# A minibinder for an Actinomadura anti-sigma factor antagonist

An arginine projects from a helix of the target, an anti-sigma factor antagonist from Actinomadura. Two more arginines lie nearby, and beyond them stretches a largely nonpolar surface of alanine, valine, leucine and threonine. The starting design was an 80-residue helical minibinder. All structures and binding outcomes here were predicted by computer, and none was measured.

Target sequence: MSGPPTKCGCPHRRPGHTIVALSGALDGAAAPALREHLIGALRHSGRLLILDLREVASADAAGLAVLVGIQRRAAGLGITVRLAAPGPQVAAQLRLTALDRTLTVHPTRDIHAEIAV

Starting binder: MTRKEREGRRAMRNFKRQVRLTVRAAKAELAADPDPEIRRDYIDKLDIMKNAAERNPALTREQKEEAVRIYEEAVRLIRN

Modelled complex:
């Protein structure tokens, strides 16, 4: 199980948003490291934090709980969190847990179109 | 017993096991680091599990009600 990805967390040409690409399984084994990584990302985030889920193969309650906790922390900092491009398993888990109505989810890979507005 | 009924019983057993493990983990982590955000993270996890159980078509109405009661007790144990 690889650790949390870091390569898309660097701000460069689009200040005001931060993209963090996640991969692997969002589960109980990954949860502590993922939480620490995303809390760190909030410290350097613009007002929009995009969590790119394209490469995330699966998620369970423990992994999804991390995302909910990050959104709560982000809200306290004035940062909007958006989930982008969940694969079929993750999208099904978001629906099963009713988090598709609690978290802002963008189902397509075109995460840059929303930023242009 | 139907396939759906067997699936529901397995889902219920797994739910109970995962709640017990979550409460145990929450108490252990909070004993080492009594951070209110960590407490909220564990309560969020339990809420996610409860919502999934309520929406699981393999569970009967009675099993969903039992899952909610188990959730409520688990939250009480973590908050106290």
């Amino acid at each position: 199980m690889s650790g949390p990805p870091t390569k898309c967390g660097c701000p460069h040409r689009r200040p005001g948003h931060t993209i963090v690409a996640l991969s692997g399984a969002l589960d109980g084994a990954a949860a502590p490291a993922l939480r620490e990584h995303l809390i760190g990302a909030l410290r350097h985030s613009g007002r929009l934090l995009i969590l790119d889920l394209r490469e995330v193969a699966s998620a369970d309650a423990a992994g999804l709980a991390v995302l909910v906790g990050i959104q709560r922390r982000a809200a306290g900092l004035g940062i909007t969190v958006r989930l982008a491009a969940p694969g079929p398993q993750v999208a099904a888990q978001l629906r099963l847990t009713a988090l598709d109505r609690t978290l802002t989810v963008h189902p397509t890979r075109d995460i840059h179109a929303e930023i242009a507005v | 017993m139907t396939r759906k009924e067997r699936e529901g019983r397995r889902a219920m057993r797994n739910f109970k096991r995962q709640v017990r493990l979550t409460v145990r983990a929450a108490k252990a982590e909070l004993a080492a680091d009594p951070d209110p955000e960590i407490r909220r993270d564990y309560i969020d996890k339990l809420d996610i599990m409860k919502n999934a159980a309520e929406r699981n078509p393999a569970l009967t109405r009675e099993q969903k009600e039992e899952a909610v009661r188990i959730y409520e007790e688990a939250v009480r144990l973590i908050r106290n």

That arginine is the target's Arg72, flanked by Arg35 and Arg73. The binder's second helix presented Glu37, Arg40, Asp41 and Asp44 to this basic patch, then ran across the nonpolar surface with Lys45 and Ile48. From its first helix, Glu29 reached the target's Arg35. Each mutant was made from, and compared with, the best design up to that point, called the reference.

## The far end of the second helix

Ala52→Phe/Arg55→Phe scored level with the reference and was not kept. Ala52 had only grazed the target, whereas Phe52 packed against its Ala61, Leu64, Gln93 and Thr97. Phe55 rested on target Leu96 but gave up the arginine's hydrogen bonds to the backbone of Arg95 and Leu96. The binder's Glu29, Lys45 and Ile48 also lost contacts, so gains and losses may have cancelled.

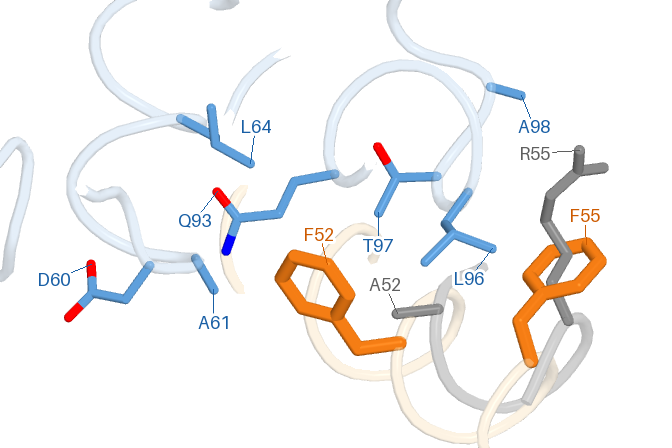
Ala52→Phe/Arg55→Phe near target Leu64, Gln93, Leu96 and Thr97, with old side chains gray, new ones orange and target residues blue. Each close-up shows one of several predicted models, with close polar atoms joined by dashes; some don't hold up in repeat predictions, and the text doesn't count them.

## Facing the target's arginines

With Asp41→Trp, predicted affinity decreased sharply. The aspartate had formed salt bridges with target Arg72 and Arg73, and the mutant could not be placed on the target with confidence. A bulky, neutral ring was probably a poor substitute for a small carboxylate among positive charges.

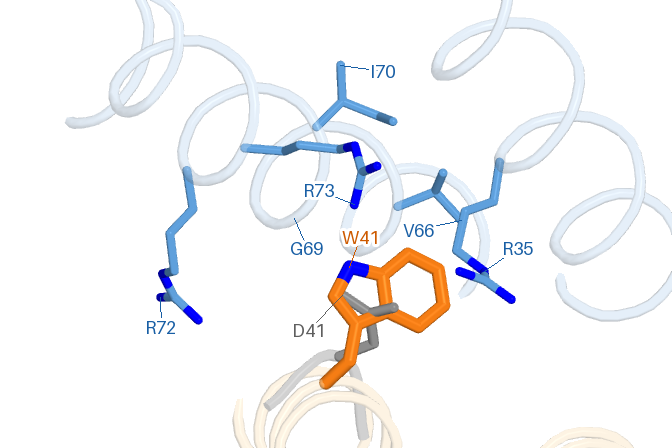
Asp41→Trp with target Arg35, Gly69, Arg72 and Arg73.

Glu37→Asp/Asp44→Phe scored far below the reference. Both original residues had paired with target Arg72; Glu37 also made a backbone hydrogen bond with it, and Asp44 packed on target Val68. No reliable complex emerged. One replacement shortened an acid and the other removed one, and their effects could not be separated.

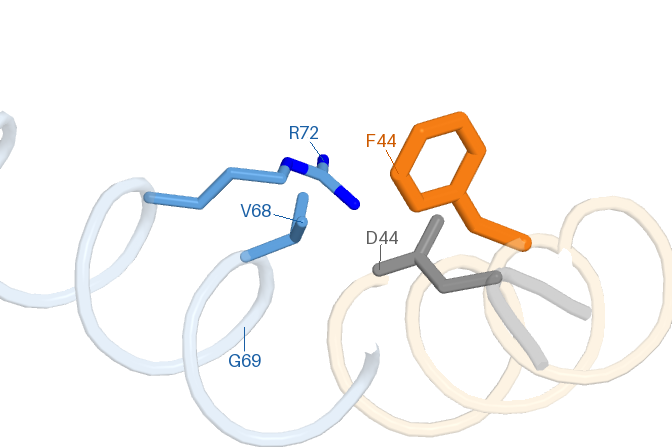
Asp44→Phe beside target Val68, Gly69 and Arg72.

Glu29→Arg decreased predicted affinity. The glutamate's salt bridge to target Arg35 disappeared, and the arginine found no lasting partner. The binder also lost the Glu37 hydrogen bond and the packing of Lys45 on target Ala65, suggesting that the disturbance spread to the second helix.

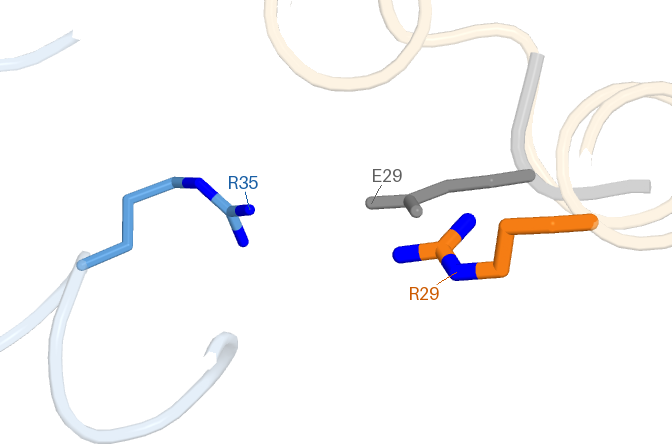
Glu29→Arg and target Arg35.

Arg40→Tyr/Asp44→Arg fell far below the reference in score. Arg40 had lain against target Arg72 despite their like charges, while Asp44 had offered an opposite charge. The mutant's binding position was uncertain. Turning that acid into a base plausibly caused repulsion, although the tyrosine may have contributed.

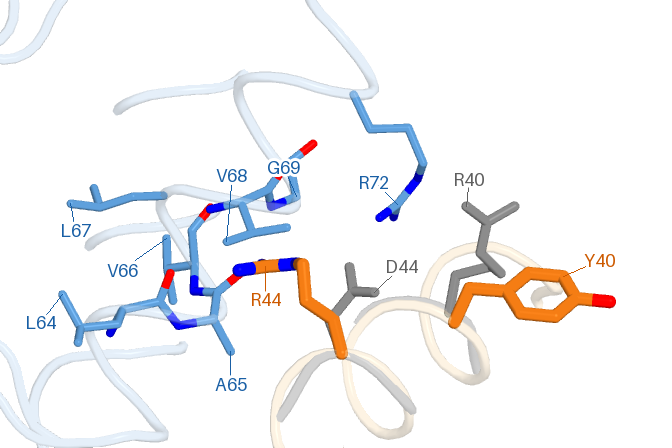
Arg40→Tyr/Asp44→Arg laid onto the earlier design's pose, near target Ala65, Val68, Gly69 and Arg72.

Glu29→Gln scored below the reference. Glutamine has nearly the shape of glutamate without the charge, and it made no steady contact with the target. The bridge to target Arg35 went, along with contacts made by the binder's Glu37, Asp44 and Lys45. In this setting, losing the negative charge seemed costly even without adding a positive one.

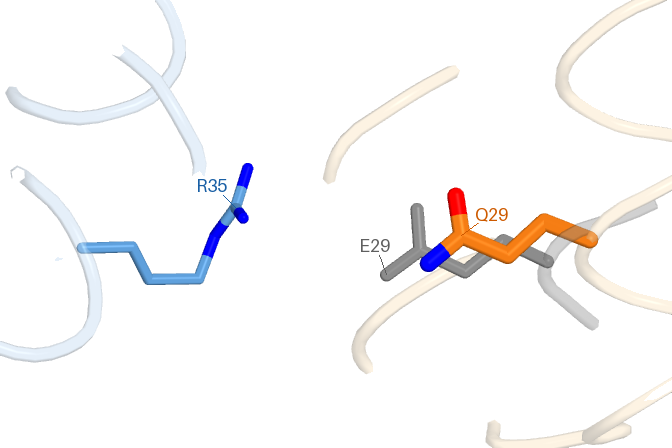
Glu29→Gln and target Arg35.

Asp44→Met brought a large decrease in predicted affinity, and the model no longer settled on a convincing complex. Methionine might in principle pack on target Val68 as the aspartate had, but it cannot form a salt bridge with Arg72. This single replacement showed that a change at position 44 was enough to upset the modelled interface.

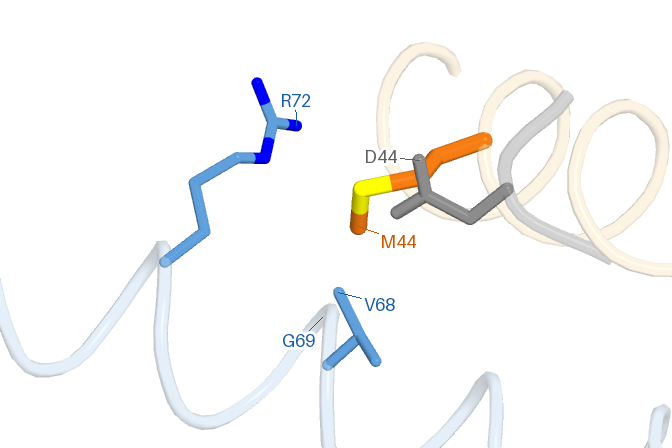
Asp44→Met beside target Val68, Gly69 and Arg72.

Arg40→Gln scored above the reference and took its place. Glutamine still packed on target Arg72, but no longer held a positive charge next to it. Relief of that repulsion was the likely benefit, since the contact itself was preserved.

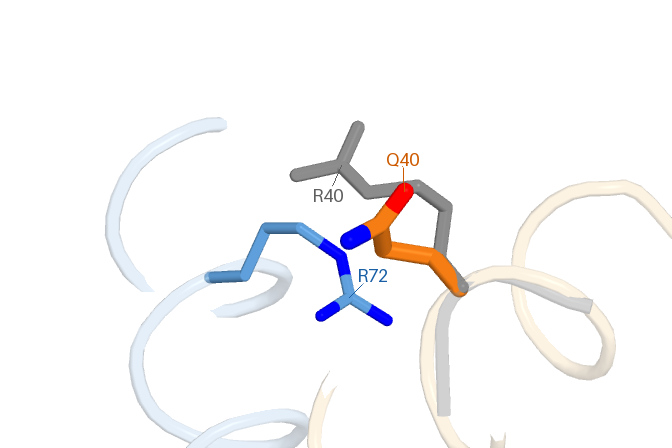
Arg40→Gln next to target Arg72.

For Glu37→Ala/Ala52→Gly, predicted affinity decreased relative to the new Gln40 reference. Glu37 had made a salt bridge and a hydrogen bond with target Arg72 and packed on Arg73; alanine hardly reached either. Position 52 remained in marginal contact with target Leu96 and Thr97. The lost interactions could explain the result, but so could glycine's tendency to destabilize a helix.

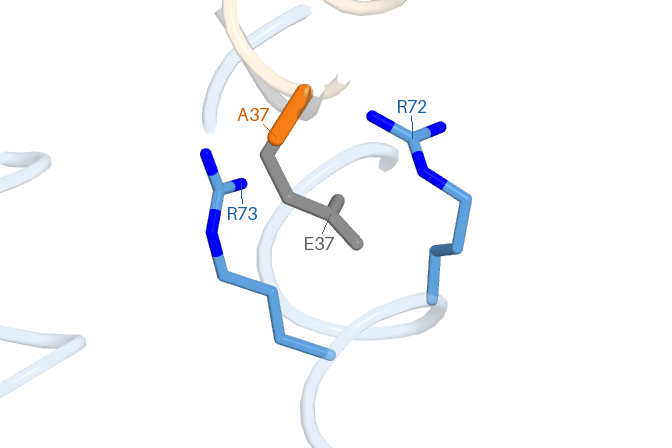
Glu37→Ala near target Arg72 and Arg73.

Ile38→Pro scored far below the reference. Isoleucine had only brushed target Arg73, so little direct contact was at stake, yet the binder also lost the Glu37 hydrogen bond and the packing of Lys45 on target Ala65. Proline restricts the backbone and lacks an amide hydrogen, and it may have distorted the start of the second helix.

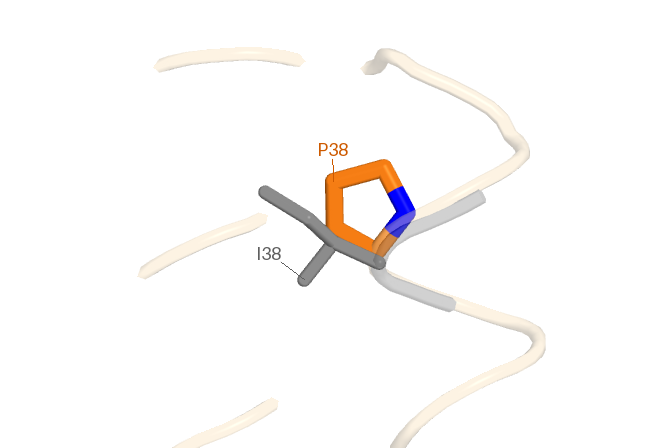
Ile38→Pro, with no target residue close enough to be drawn.

Glu29→Ala/Asp41→Glu left predicted affinity essentially unchanged and was not carried forward. Ala29 made no steady contact. In the reference, Asp41 bridged all three target arginines; the longer Glu41 retained only Arg35 and packed on target Ala65 and Val66. The binder's Glu37 switched its salt bridge from Arg72 to Arg73, and Asp44 gained packing on Ala65. The acids appeared able to redistribute, perhaps offsetting the loss of Glu29.

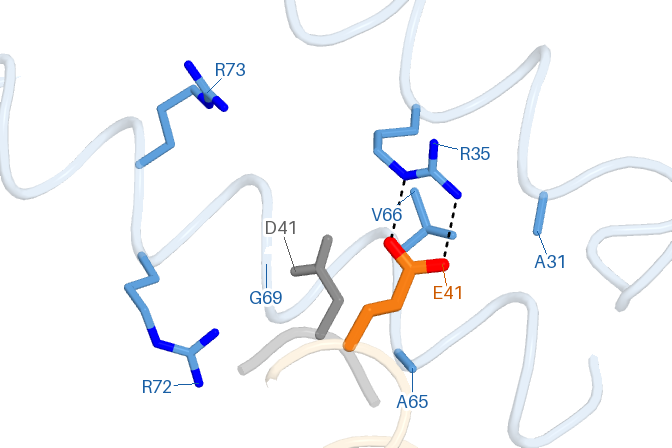
Asp41→Glu among target Arg35, Ala65, Val66, Arg72 and Arg73.

Asp44→Ser scored below the reference. The small, neutral serine lost both the salt bridge to target Arg72 and the packing on Val68, staying only faintly in touch with them. Since serine and methionine both did poorly here, the missing charge was a likelier common cause than size.

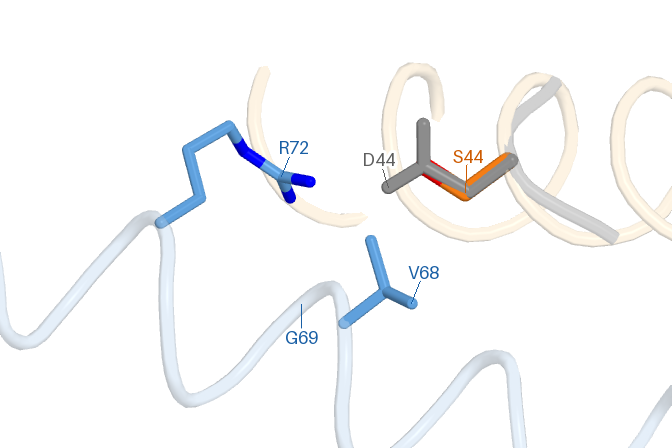
Asp44→Ser beside target Val68, Gly69 and Arg72.

## The edges of the interface

Asn56→Asp made no appreciable difference to predicted affinity, and the reference stood. Neither side chain in this binder loop held a contact with the target, so the added negative charge had no evident partner.

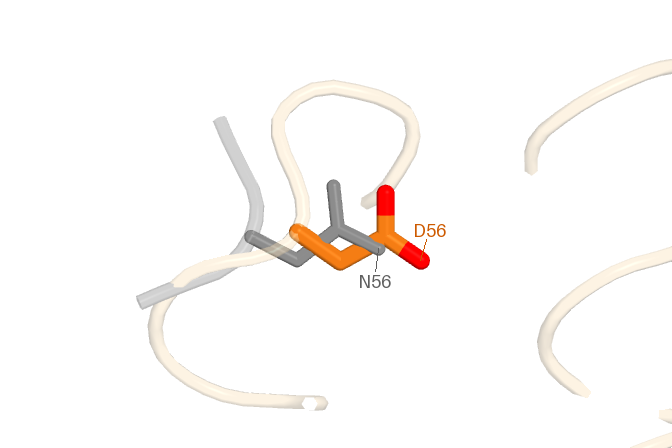
Asn56→Asp, with no target residue close enough to be drawn.

Ile38→Glu scored on a par with the reference and was set aside. Like isoleucine, glutamate merely skimmed target Arg73 and formed no salt bridge, while the binder's Lys45 lost its packing on target Ala65. Tolerance of so different a side chain supported the idea that proline had acted through the backbone.

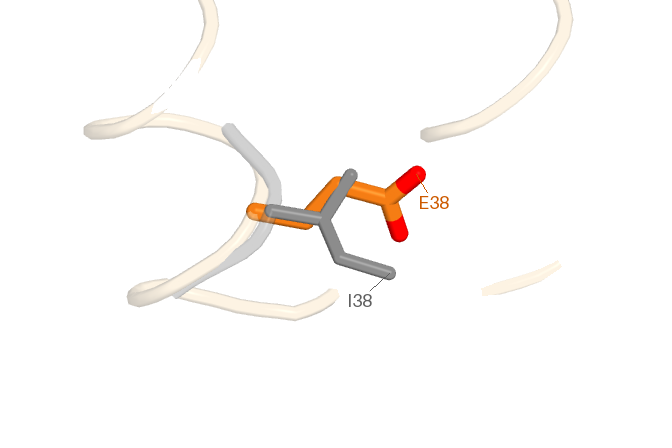
Ile38→Glu, with no target residue close enough to be drawn.

## Along the second helix

Under Glu37→Asp/Asp41→Val, predicted affinity decreased steeply, and no dependable docking arrangement was found. Glu37 had engaged target Arg72 and Arg73, and Asp41 had bridged both of these and Arg35. Valine removed that central charge, echoing the tryptophan mutant, but the shorter acid at position 37 could have shared responsibility.

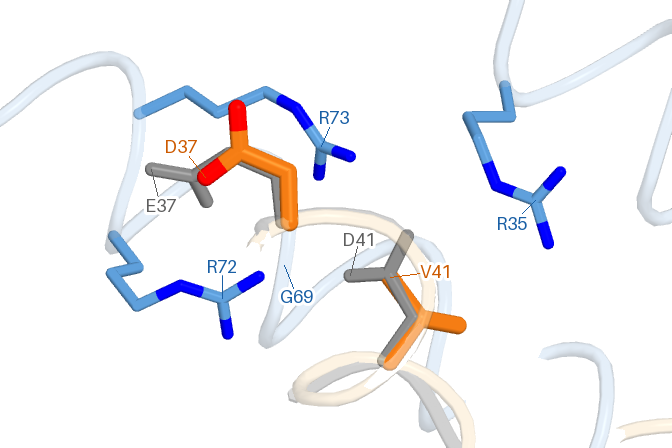
Asp41→Val/Glu37→Asp laid onto the earlier design's pose, near target Arg35, Gly69, Arg72 and Arg73.

Glu37→Asn/Lys45→Leu scored above the reference and became the new one. Asn37 gave up the glutamate's bonds to target Arg72 and scarcely touched the arginines. Lys45 had lain on target Ala61, Ala62 and Ala65, whereas Leu45 packed on Ala61, Leu64, Ala65 and Val68. The binder shifted, and its Ile48 left Ala61, Leu64 and Ala65. Its first helix also gained contacts: Asn14 hydrogen-bonded to the backbone of target Leu96, Gln18 packed on that leucine, and Ala25 met target Ala62.

Leucine plausibly suited this nonpolar surface better than a charged lysine, which is costly to shield from water. Neither replacement was tried alone, however, so the gain belonged to the pair.

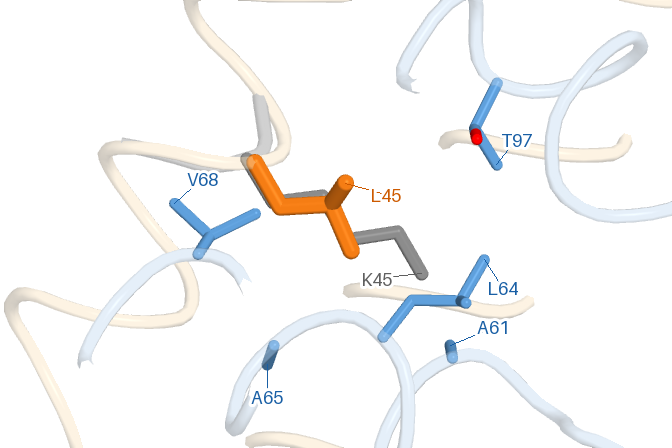
Lys45→Leu against target Ala61, Leu64, Ala65 and Val68, with the old binder laid onto the new pose.

## Both helices and the basic patch

Arg10→Glu/Gln40→Arg scored about the same as the reference, which now carried Asn37, Gln40 and Leu45, and was not adopted. Position 10 had no stable target contact in either form. Arg40 again put a like charge against target Arg72, and the binder's Asp44 lost its packing on target Val68. The contacts did not explain why this cost so little; glutamine's earlier advantage may have depended on the pose, or Glu10 may have compensated.

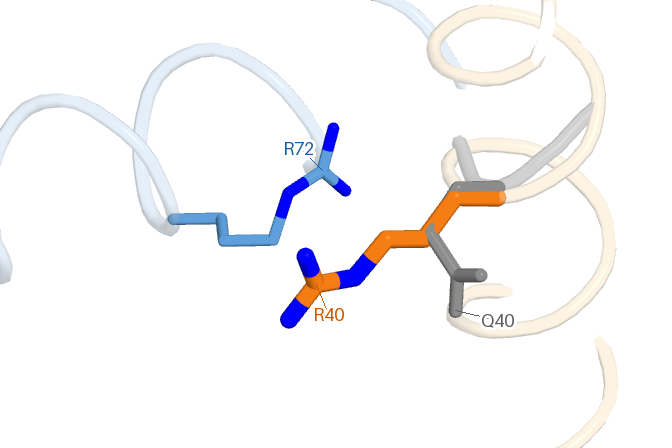
Gln40→Arg next to target Arg72.

Predicted affinity held steady with Glu29→Phe/Asp44→Glu, so the reference remained. Phe29 traded the salt bridge with target Arg35 for packing on Pro32. Glu44 kept the bridge to target Arg72 and packed on that arginine instead of Val68, while the binder's Ala25, Leu45 and Ile48 each lost a contact. Glutamate was the only replacement at position 44 that preserved the charge, and the only one found in a mutant that matched its reference.

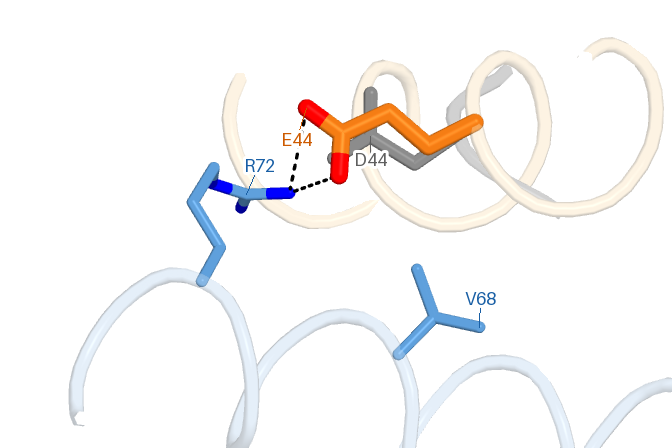
Asp44→Glu beside target Val68 and Arg72.

Ile38→Arg neither increased nor decreased predicted affinity appreciably and was not retained. In the shifted pose, isoleucine packed on target Arg35. Arginine kept that contact while bringing a like charge close, a repulsion that a flexible side chain at the rim could perhaps accommodate.

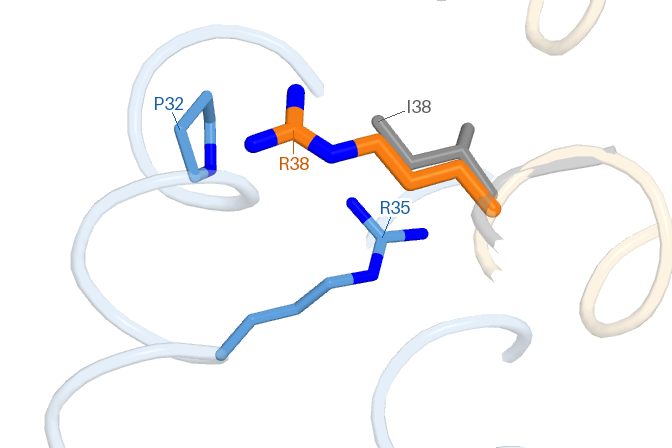
Ile38→Arg near target Pro32 and Arg35.

## What the target favors

The best design combined Glu37→Asn/Arg40→Gln/Lys45→Leu. It scored far above the starting binder, and its interface was predicted with confidence.

Final binder: MTRKEREGRRAMRNFKRQVRLTVRAAKAELAADPDPNIRQDYIDLLDIMKNAAERNPALTREQKEEAVRIYEEAVRLIRN

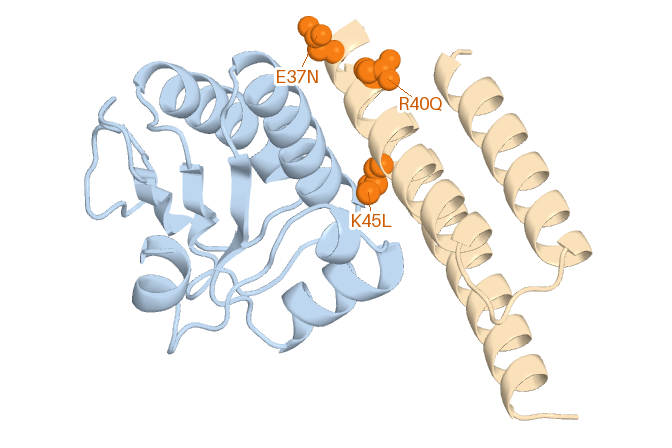
The final complex, with the target pale blue, the binder pale orange and the side chains that differ from the start as orange spheres.

The predictions favored acids at binder positions 41 and 44. In the final model, Asp41 bridged target Arg35 and Arg72, while Asp44 bridged Arg72 and packed on Val68. Glutamate was tolerated at each position within a double mutant, but every mutant that removed either charge scored lower. Glu29 was worth keeping opposite target Arg35, although two double mutants managed without it. Neutral glutamine was preferred at position 40, at least in the original pose, and the acid at 37 was dispensable when Asn37 arrived with Leu45.

On the nonpolar surface, the favored design used hydrophobic side chains: Leu45 on target Ala61, Leu64, Ala65 and Val68, Ile48 on Val68, Ala98, Leu99 and Thr102, Tyr42 on Ala62 and Ala65, and Met49 on Thr97. The binder's Asn14 and Gln18 added contacts with target Leu96. Of these positions only 45 was varied, so the others rested on modelled contacts alone.

The predictions argued against neutral or basic side chains in place of the two central acids and against proline at position 38, and they showed no gain from extra charges at the rim. Overall, they favored an intact helix that presents carboxylates to the target's arginines and nonpolar side chains to the surface beside them.